# Designing a minibinder against a peptidase A2 domain

The target is Peptidase A2 domain-containing protein.

Target sequence: MGTFRYPIVVYDPEGKNKREIQALVDTGATYTWIPRPILEDLGYRPSFKQRLRLADGNIIVRDGCEAVVEIDGARRTTVVIFGDPDSEALLGAVTLEQFSLAPDPVTKRLIPVEALLMGFLNRPS

Starting minibinder: MEEMERRIKEFVAKKGYRALIHVDPDGYVTNLILVYDEDGILLPLALIKGKFTEEELKKKVEEVIAQ

Predicted structure:
Amino acid sequence: MGTFRYPIVVYDPEGKNKREIQALVDTGATYTWIPRPILEDLGYRPSFKQRLRLADGNIIVRDGCEAVVEIDGARRTTVVIFGDPDSEALLGAVTLEQFSLAPDPVTKRLIPVEALLMGFLNRPS
Amino acid sequence: MEEMERRIKEFVAKKGYRALIHVDPDGYVTNLILVYDEDGILLPLALIKGKFTEEELKKKVEEVIAQ
């Protein structure tokens, strides 16, 4: 399945300054990744450490924070991982779920969907 | 709205979880609940969406956590 880039806006914590960036839509990434200089220029600082299991089974540690992100006019606070400088921004699965968006790889757009809860997709009472 | 968001975030934190909550101007709530597993990996536990009073949302949080 092909992947594509999509415009997102990252706001500073007060919503005054912003950066528009292109993020690679990557549902294989649990959390959204944003290059560290972008986050720091907006005034974000690491607020926790996130352990991440790589495909080879190795575990790495990266800084994380909660950042304000806008996609197609909707704005939410989401978990972001501080990426290496010059790395590509990734729009991850948790962020997409918070926005109720799914990738359409044919049209290369994000489309609105009913909320799909990780582990909560079942509706029987 | 900001005050409800803060109170819910604190309520969830007292339960040992992490919350990212947003309340739309029309009252629609999106509340993501996260938990650290045994390896220190932050996992999404639940995503609560809908129109709730603060009391109803607290009850929903308790129901989700109890599962």
């Amino acid at each position: 399945m092909g992947t594509f880039r999509y415009p997102i806006v990252v706001y500073d914590p007060e919503g005054k300054n912003k950066r528009e960036i292109q993020a690679l839509v990557d549902t294989g990434a649990t959390y959204t990744w944003i290059p560290r200089p972008i986050l720091e220029d907006l005034g974000y600082r690491p607020s926790f450490k996130q352990r991440l299991r790589l495909a080879d089974g190795n575990i790495i540690v990266r800084d994380g924070c909660e950042a304000v992100v806008e996609i197609d006019g909707a704005r939410r606070t989401t978990v972001v991982i501080f990426g290496d400088p010059d790395s590509e921004a990734l729009l991850g699965a948790v962020t997409l779920e918070q926005f109720s968006l799914a990738p359409d790889p044919v049209t290369k757009r994000l489309i609105p969907v009913e909320a799909l809860l990780m582990g909560f997709l079942n509706r029987p009472s | 709205m900001e005050e409800m968001e803060r109170r819910i975030k604190e309520f969830v934190a007292k339960k040992g979880y992490r919350a990212l909550i947003h309340v739309d101007p029309d009252g629609y709530v999106t509340n993501l609940i996260l938990v650290y597993d045994e390896d220190g990996i932050l996992l999404p536990l639940a995503l609560i969406k809908g129109k709730f009073t603060e009391e109803e949302l607290k009850k929903k949080v308790e129901e989700v956590i109890a599962q």

Every structure and binding outcome here comes from prediction, with nothing measured.

Mutant 1. Lys9Tyr and Arg18Ala alter the starting design, our first template. Both original residues form salt bridges with target Glu66, and Arg18 also rests against target Phe48. Predicted binding strength is far lower than for the template. The mutant has no reliable placement on the target, plausibly because Glu66 loses both positive partners at once. The template stays.

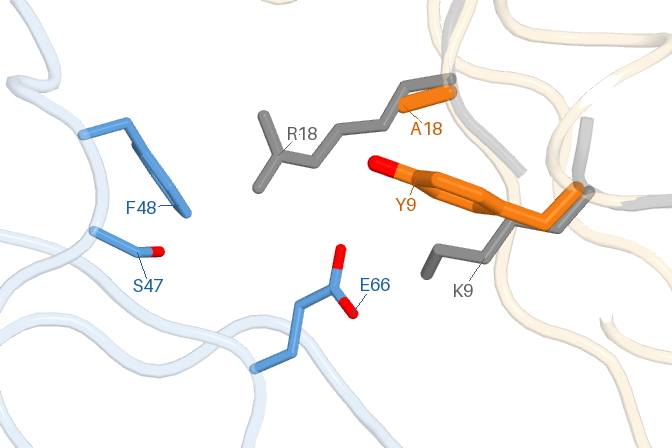
Lys9Tyr and Arg18Ala near target Phe48 and Glu66, with old side chains in gray, new ones in orange and target residues in blue. In every panel, a dashed line is a polar contact in that particular model; the discussion ignores those that don't recur across predictions.

Mutant 2. Asp39Glu lengthens a loop residue that has a backbone hydrogen bond to target Arg51 and a salt bridge with Arg53. Lys49Ser shortens a third-strand residue that hydrogen-bonds to the target's Ser100 and Glu97 backbone and touches its Ala115. This form is predicted to grip the target less tightly and is dropped. Its contacts are uncertain, but serine is probably too short to reach lysine's partners.

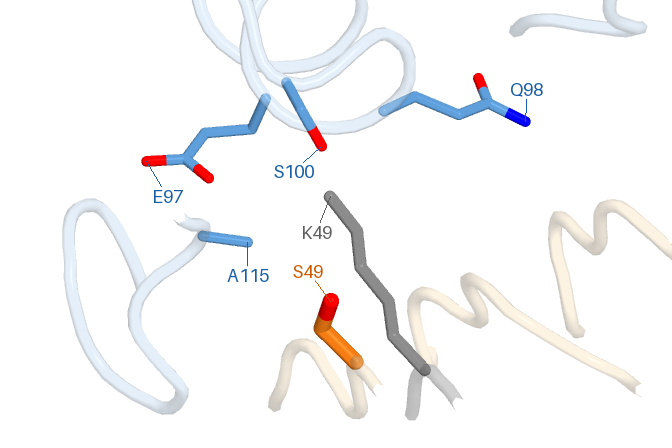
Lys49Ser beside target Glu97, Ser100 and Ala115.

Mutant 3. Lys49Ser now comes with Leu47Met, at a neighboring strand position where leucine lies against target Glu97 and Leu117. Against the template, the mutant loses on predicted affinity, and no dependable binding arrangement emerges. Two setbacks sharing Lys49Ser cast suspicion on it, although neither tests it alone.

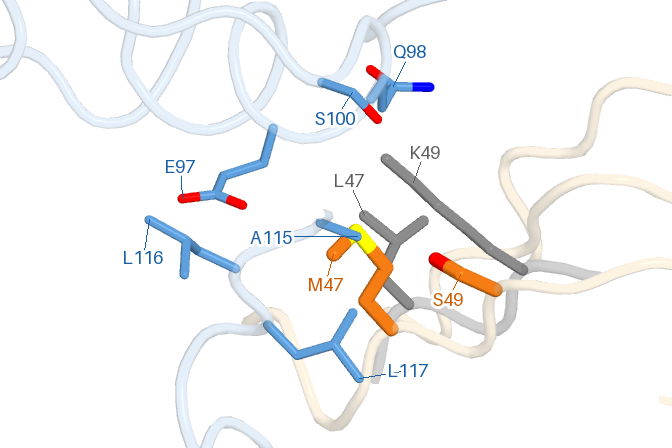
Leu47Met and Lys49Ser with target Glu97, Ser100 and Leu117.

Mutant 4. Leu47Phe and Lys49Ala change the same two binder residues, both of which contact target Glu97. With these in place, the binder is expected to bind more loosely, so the template is kept. The new interface is unresolved. Alanine cannot make lysine's side-chain hydrogen bonds, and a rigid phenyl ring may fit poorly in leucine's space.

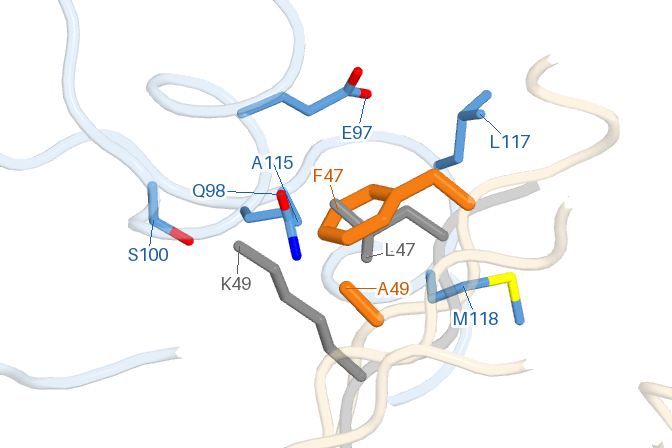
Leu47Phe and Lys49Ala near target Glu97, Ser100 and Leu117.

Mutant 5. Tyr36Arg replaces a second-strand residue that grazes target Phe48 and Lys49, while Pro44Leu replaces a loop residue touching target Val94. The pair is a large loss for predicted binding, leaving no well-defined complex. Removing proline may loosen the loop, and arginine may be unwelcome near the target's positive Lys49.

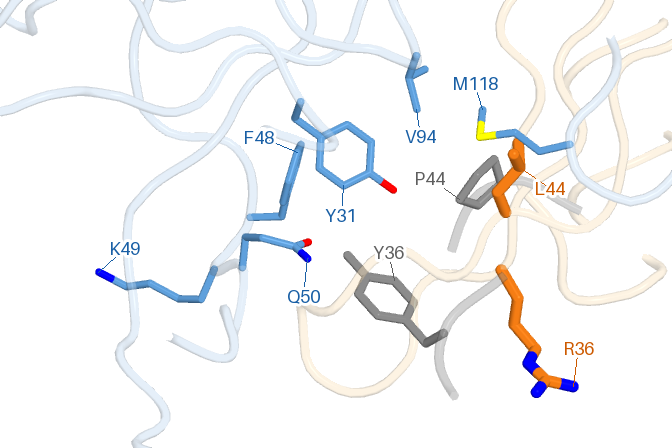
Tyr36Arg and Pro44Leu with target Phe48, Lys49 and Val94.

Mutant 6. Asp39Lys reverses the charge that pairs with target Arg53, and Lys49Gly deletes the side chain that reaches target Glu97 and Ser100. The bottom line is poorer predicted binding. The binder's position is uncertain, but repulsion from Arg53 and lost hydrogen bonds are both reasonable explanations.

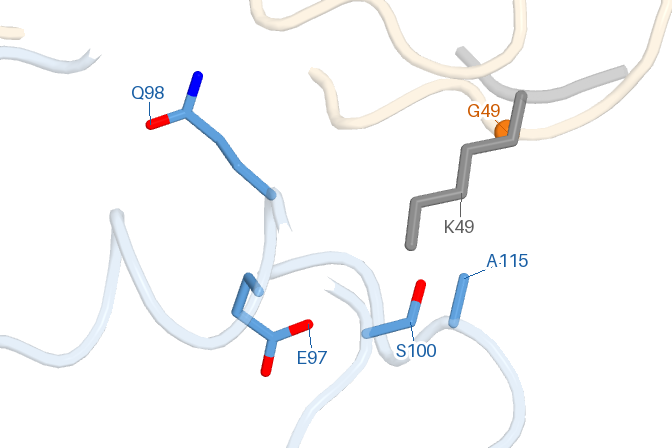
Lys49Gly beside target Glu97, Ser100 and Ala115.

Mutant 7. Val35His changes a second-strand residue with no consistent target contact, and Gly40Asn adds a side chain where the loop only brushes target Arg51. Predicted binding strength is far higher than for the template. The binder shifts, and Asn40 hydrogen-bonds to the backbone of target Ser47, leans on Phe48 and pairs backbone to backbone with target Lys49. Binder Tyr36 also gains a hydrogen bond to target Glu66. Asparagine's amide suits the exposed backbone of this target strand and looks like the main contributor, though His35, still without a lasting contact, could help indirectly. This mutant becomes the template.

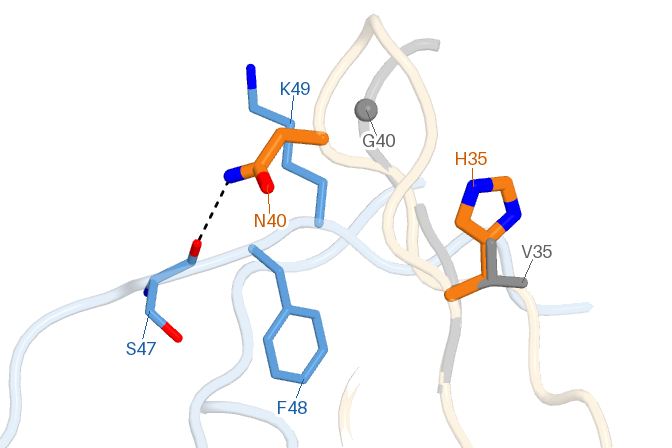
Val35His and Gly40Asn with target Ser47, Phe48 and Lys49.

Mutant 8. Leu20Met alters a first-strand residue nestled against target Glu66, Thr77 and Thr78. Asn40Arg replaces the asparagine lying along target Ser47 to Lys49. This form is modelled as gripping far less tightly, with no trustworthy placement. Arginine probably cannot reproduce the short amide's bond to the backbone, and methionine may fit less snugly than leucine.

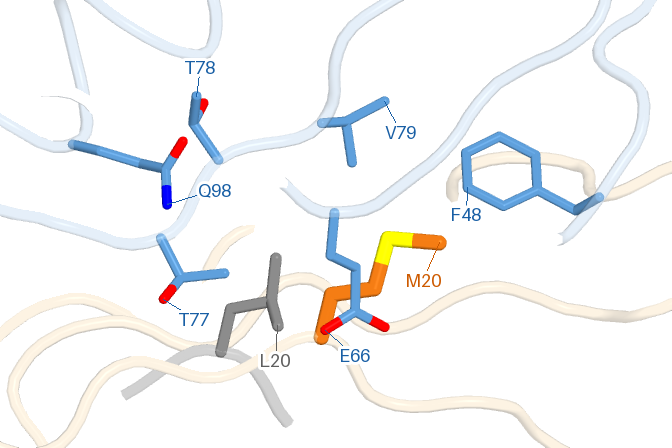
Leu20Met against target Glu66, Thr77 and Thr78.

Mutant 9. Asn40Asp turns the amide bonded to target Ser47 into an acid, and Ile41Thr shrinks the loop residue lying on target Lys49 and Arg51. Against the template, the mutant loses on computed affinity. The binder moves, and both new residues only skim the target. Binder Asp39 and Leu42 gain backbone hydrogen bonds, but Tyr36 loses its bond to target Glu66 and some packing disappears. Aspartate's side chain cannot donate a hydrogen bond to a backbone carbonyl, and threonine offers less nonpolar surface, so either could be responsible.

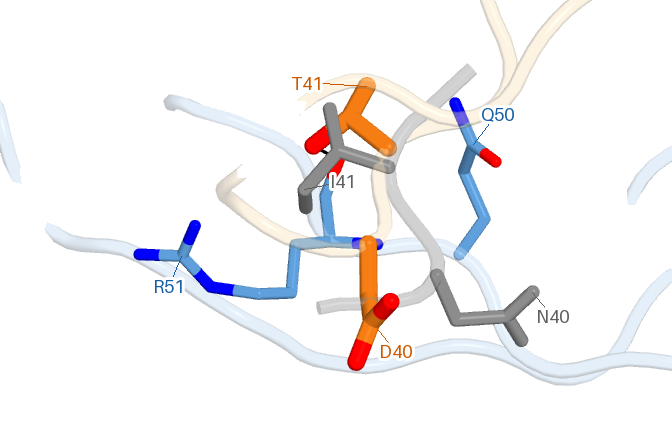
Asn40Asp and Ile41Thr near target Gln50 and Arg51.

Mutant 10. Thr30Lys and Leu34Arg sit on the second strand, where threonine touches target Gln98 and leucine meets target Val79. With both installed, the binder is predicted to bind much more loosely and finds no clear seat. A likely cost is pushing a charged arginine against nonpolar valine, though the long lysine may also interfere.

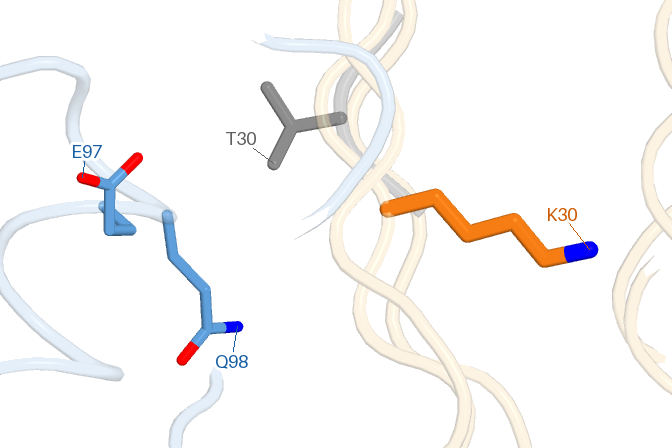
Thr30Lys beside target Glu97 and Gln98.

Mutant 11. Tyr28Ala removes a ring in glancing contact with target Ser100 and Glu114. Tyr36Phe takes the hydroxyl from a residue that rests on target Phe48 and hydrogen-bonds to Glu66. Together they are a large predicted loss for binding. There is no reliable complex to explain why: the hydroxyl may contribute, but losing Tyr28 could also unsettle the binder's own sheet.

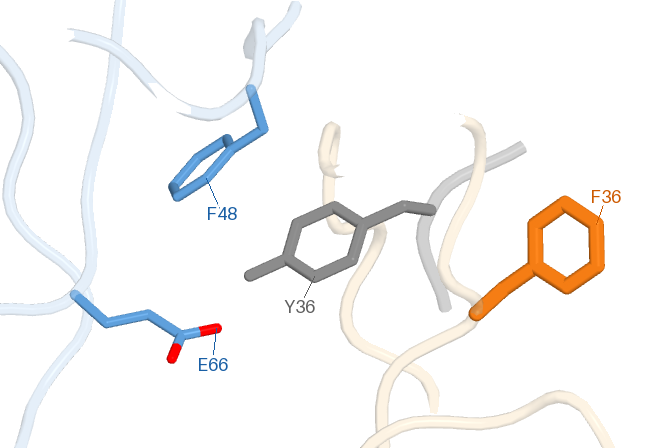
Tyr36Phe with target Phe48 and Glu66.

Mutant 12. His22Glu changes a first-strand residue that lies against target Arg76 and hydrogen-bonds to it. Leu42Thr changes a loop residue tucked among target Tyr31, Phe48, Gln50 and Val79, its backbone paired with target Lys49. The verdict is much poorer predicted binding, with the new contacts undetermined. Small, polar threonine would probably underfill this largely hydrophobic patch.

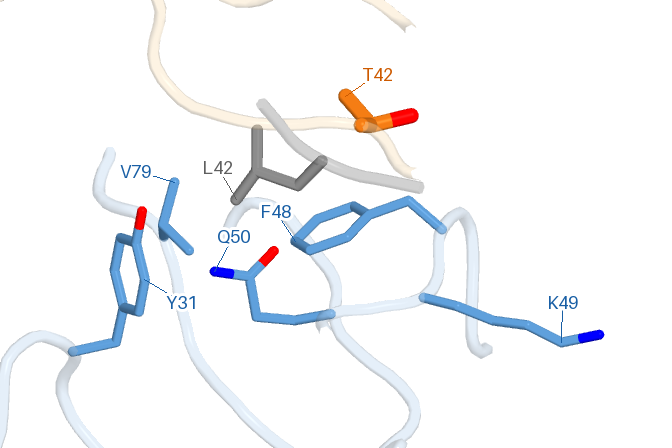
Leu42Thr among target Tyr31, Phe48, Gln50 and Val79.

Mutant 13. Leu20Phe and Lys49Tyr introduce two aromatic rings. The leucine contacts target Glu66, Thr77 and Thr78, while the lysine in this template makes a salt bridge with target Glu97 on top of its hydrogen bonds. Computed binding strength falls far below the template's, and the docking is uncertain. Phenylalanine may crowd its site, and tyrosine lacks the charge that suits Glu97.

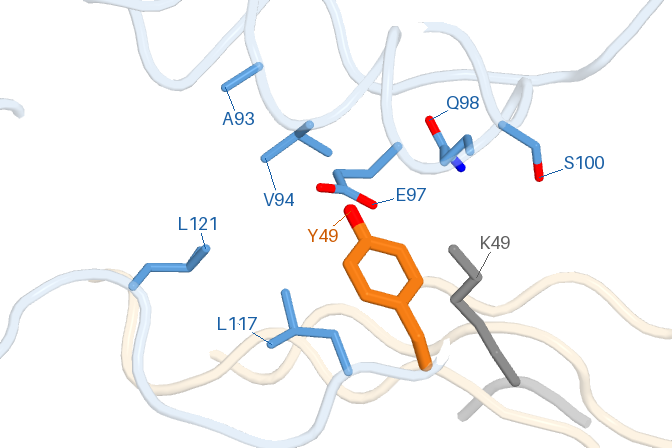
Lys49Tyr near target Glu97, Gln98 and Ser100.

Mutant 14. His22Glu is paired with Thr30Asn, changing the binder's contacts with target Arg76 and Gln98 respectively. This form is expected to grip far less tightly and has no settled orientation. Glutamate might seem a natural partner for arginine, yet both mutants carrying it fare badly. Histidine's shape and hydrogen bonding may matter more than charge, though the accompanying substitutions cloud the comparison.

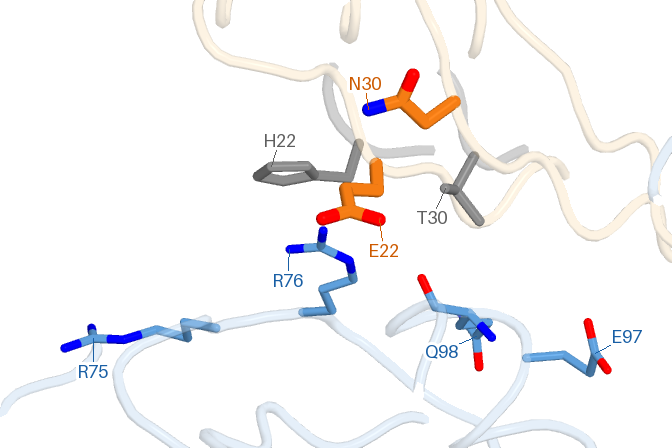
His22Glu and Thr30Asn with target Arg76 and Gln98.

Mutant 15. Leu20Met, facing target Glu66, Thr77 and Thr78, is joined by Val64Leu, at a second-helix position with no regular target contact. Against the template, the mutant loses heavily on predicted affinity and cannot be placed with confidence. Every mutant that replaces Leu20 has suffered, suggesting that its branched shape matters, although Val64Leu could disturb the binder's fold.

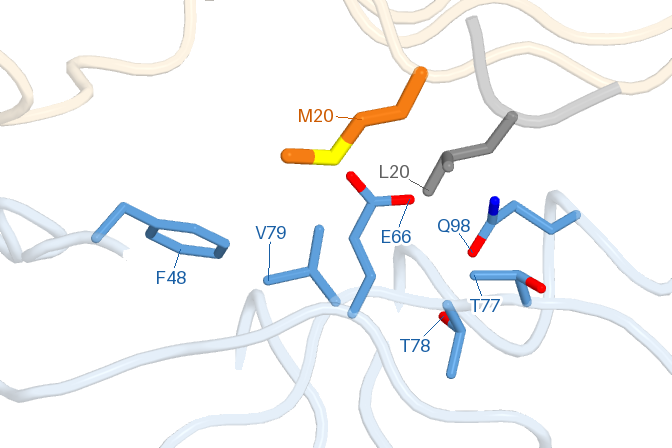
Leu20Met near target Glu66, Thr77, Thr78 and Val79.

Mutant 16. Ile41Met and Leu42Glu alter adjacent loop residues, the first resting on target Lys49 and Arg51, the second in the patch around target Tyr31, Phe48 and Val79. With these changes, the modelled binder holds on much more loosely. No dependable contacts can be read, but burying glutamate's charge among those rings and the valine is likely to be costly.

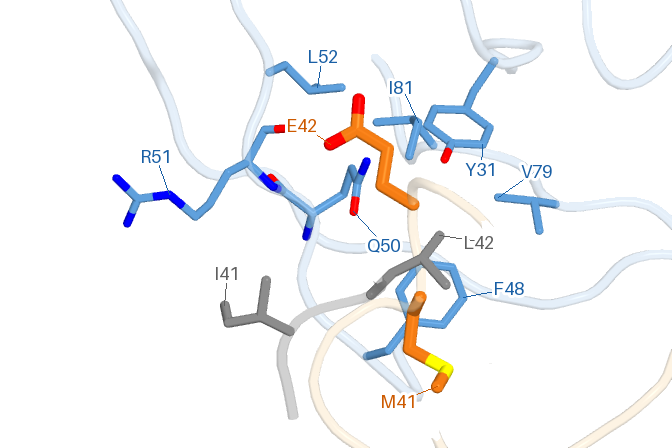
Ile41Met and Leu42Glu with target Tyr31, Phe48, Arg51 and Val79.

Mutant 17. Asn40Leu replaces the amide bonded to the backbone of target Ser47, and Pro44Leu replaces a proline that now only grazes target Tyr31. The combination is a large loss for computed binding and leaves the complex ill defined. Leucine is close to asparagine in size, but its side chain cannot hydrogen-bond, and the loop may also miss proline's stiffness.

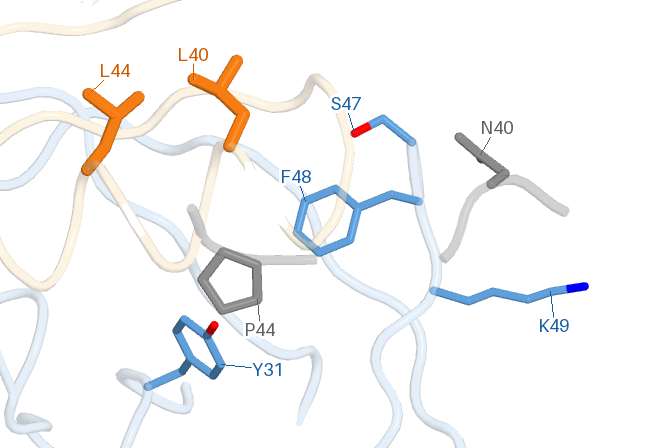
Asn40Leu and Pro44Leu near target Tyr31, Ser47 and Phe48.

Mutant 18. His22Asn changes the partner of target Arg76, and Tyr36Leu removes the ring that contacts target Phe48 and Glu66. The upshot is much poorer predicted binding. Asn22 still touches Arg76 but hydrogen-bonds to the backbone of target Thr77, while Leu36 has no stable contact. The binder slides, gaining bonds to target Gln98 and Tyr31, but its Arg18 and Asp24 lose their salt bridges to target Glu66 and Arg76. The new contacts apparently cannot repay those losses.

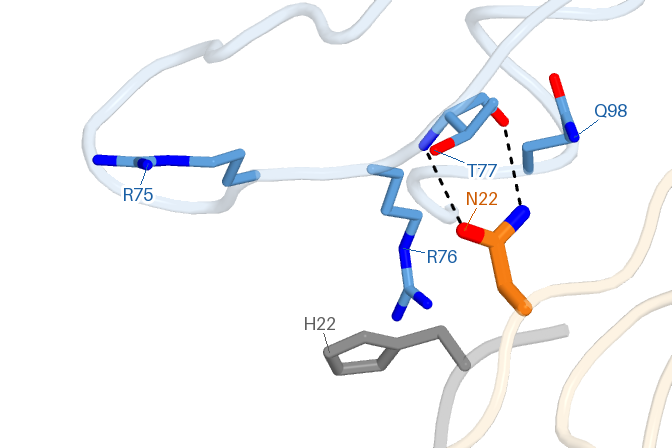
His22Asn beside target Arg76 and Thr77.

Mutant 19. Asn31Met changes a second-strand residue with no persistent target contact, and Leu45Pro changes a loop residue that just brushes target Arg123. Predicted binding strength is higher than for the template. Pro45 settles against target Tyr31, Met31 makes no lasting contact, and binder Tyr36 gives up its hydrogen bond to target Glu66. Proline often sits well on aromatic rings and may also steady the loop, though an indirect effect of Met31 is possible. Both substitutions are kept.

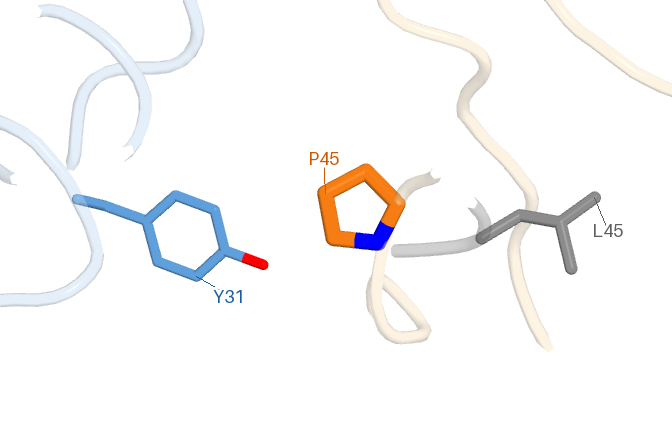
Leu45Pro beside target Tyr31.

The best design is mutant 19, which carries Asn31Met, Val35His, Gly40Asn and Leu45Pro. It is predicted to bind far better than the starting design, and its interface is modelled with confidence.

Final sequence: MEEMERRIKEFVAKKGYRALIHVDPDGYVTMLILHYDEDNILLPPALIKGKFTEEELKKKVEEVIAQ

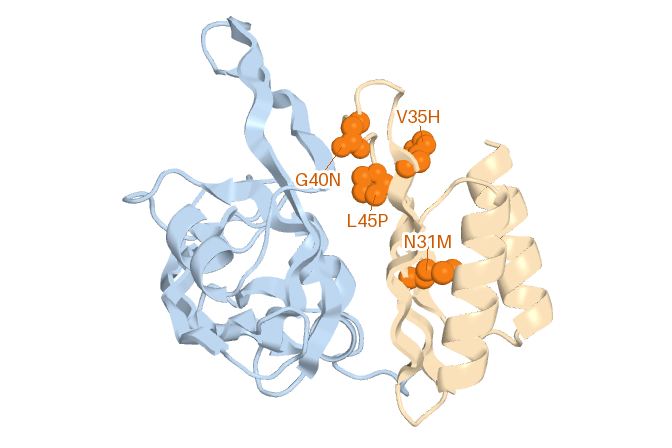
The final complex, with the target in pale blue, the binder in pale orange and side chains that differ from the start as orange spheres.

What does this target want from a binder? The predictions favor a loop that runs along the target strand from Ser47 to Arg51. In the binder, that means a short, neutral amide at position 40 to bond with the backbone, and branched hydrophobic residues at 41 and 42, with Leu42 against target Tyr31 and Phe48. Prolines at 44 and 45 appear to suit this loop, the latter adding a contact with Tyr31.

On the binder's sheet, they favor positive side chains at 18 and 49 for target Glu66 and Glu97, leucine at 20 against target Thr77 and Thr78, and histidine at 22 for target Arg76. Binder Thr30 and leucines 32, 34 and 47 cover target Val79 and the helix bearing Val94, Glu97 and Gln98. Binder Tyr36 supplies a ring for target Phe48, while its hydrogen bond seems dispensable.

The predictions argue against charged residues at binder positions 34 and 42, reshaping Leu20, replacing Asn40 or Lys49, and assuming that an acid at 22 will suit a target arginine. Because every mutant carries two substitutions, these preferences are inferences, best supported where several mutants agree.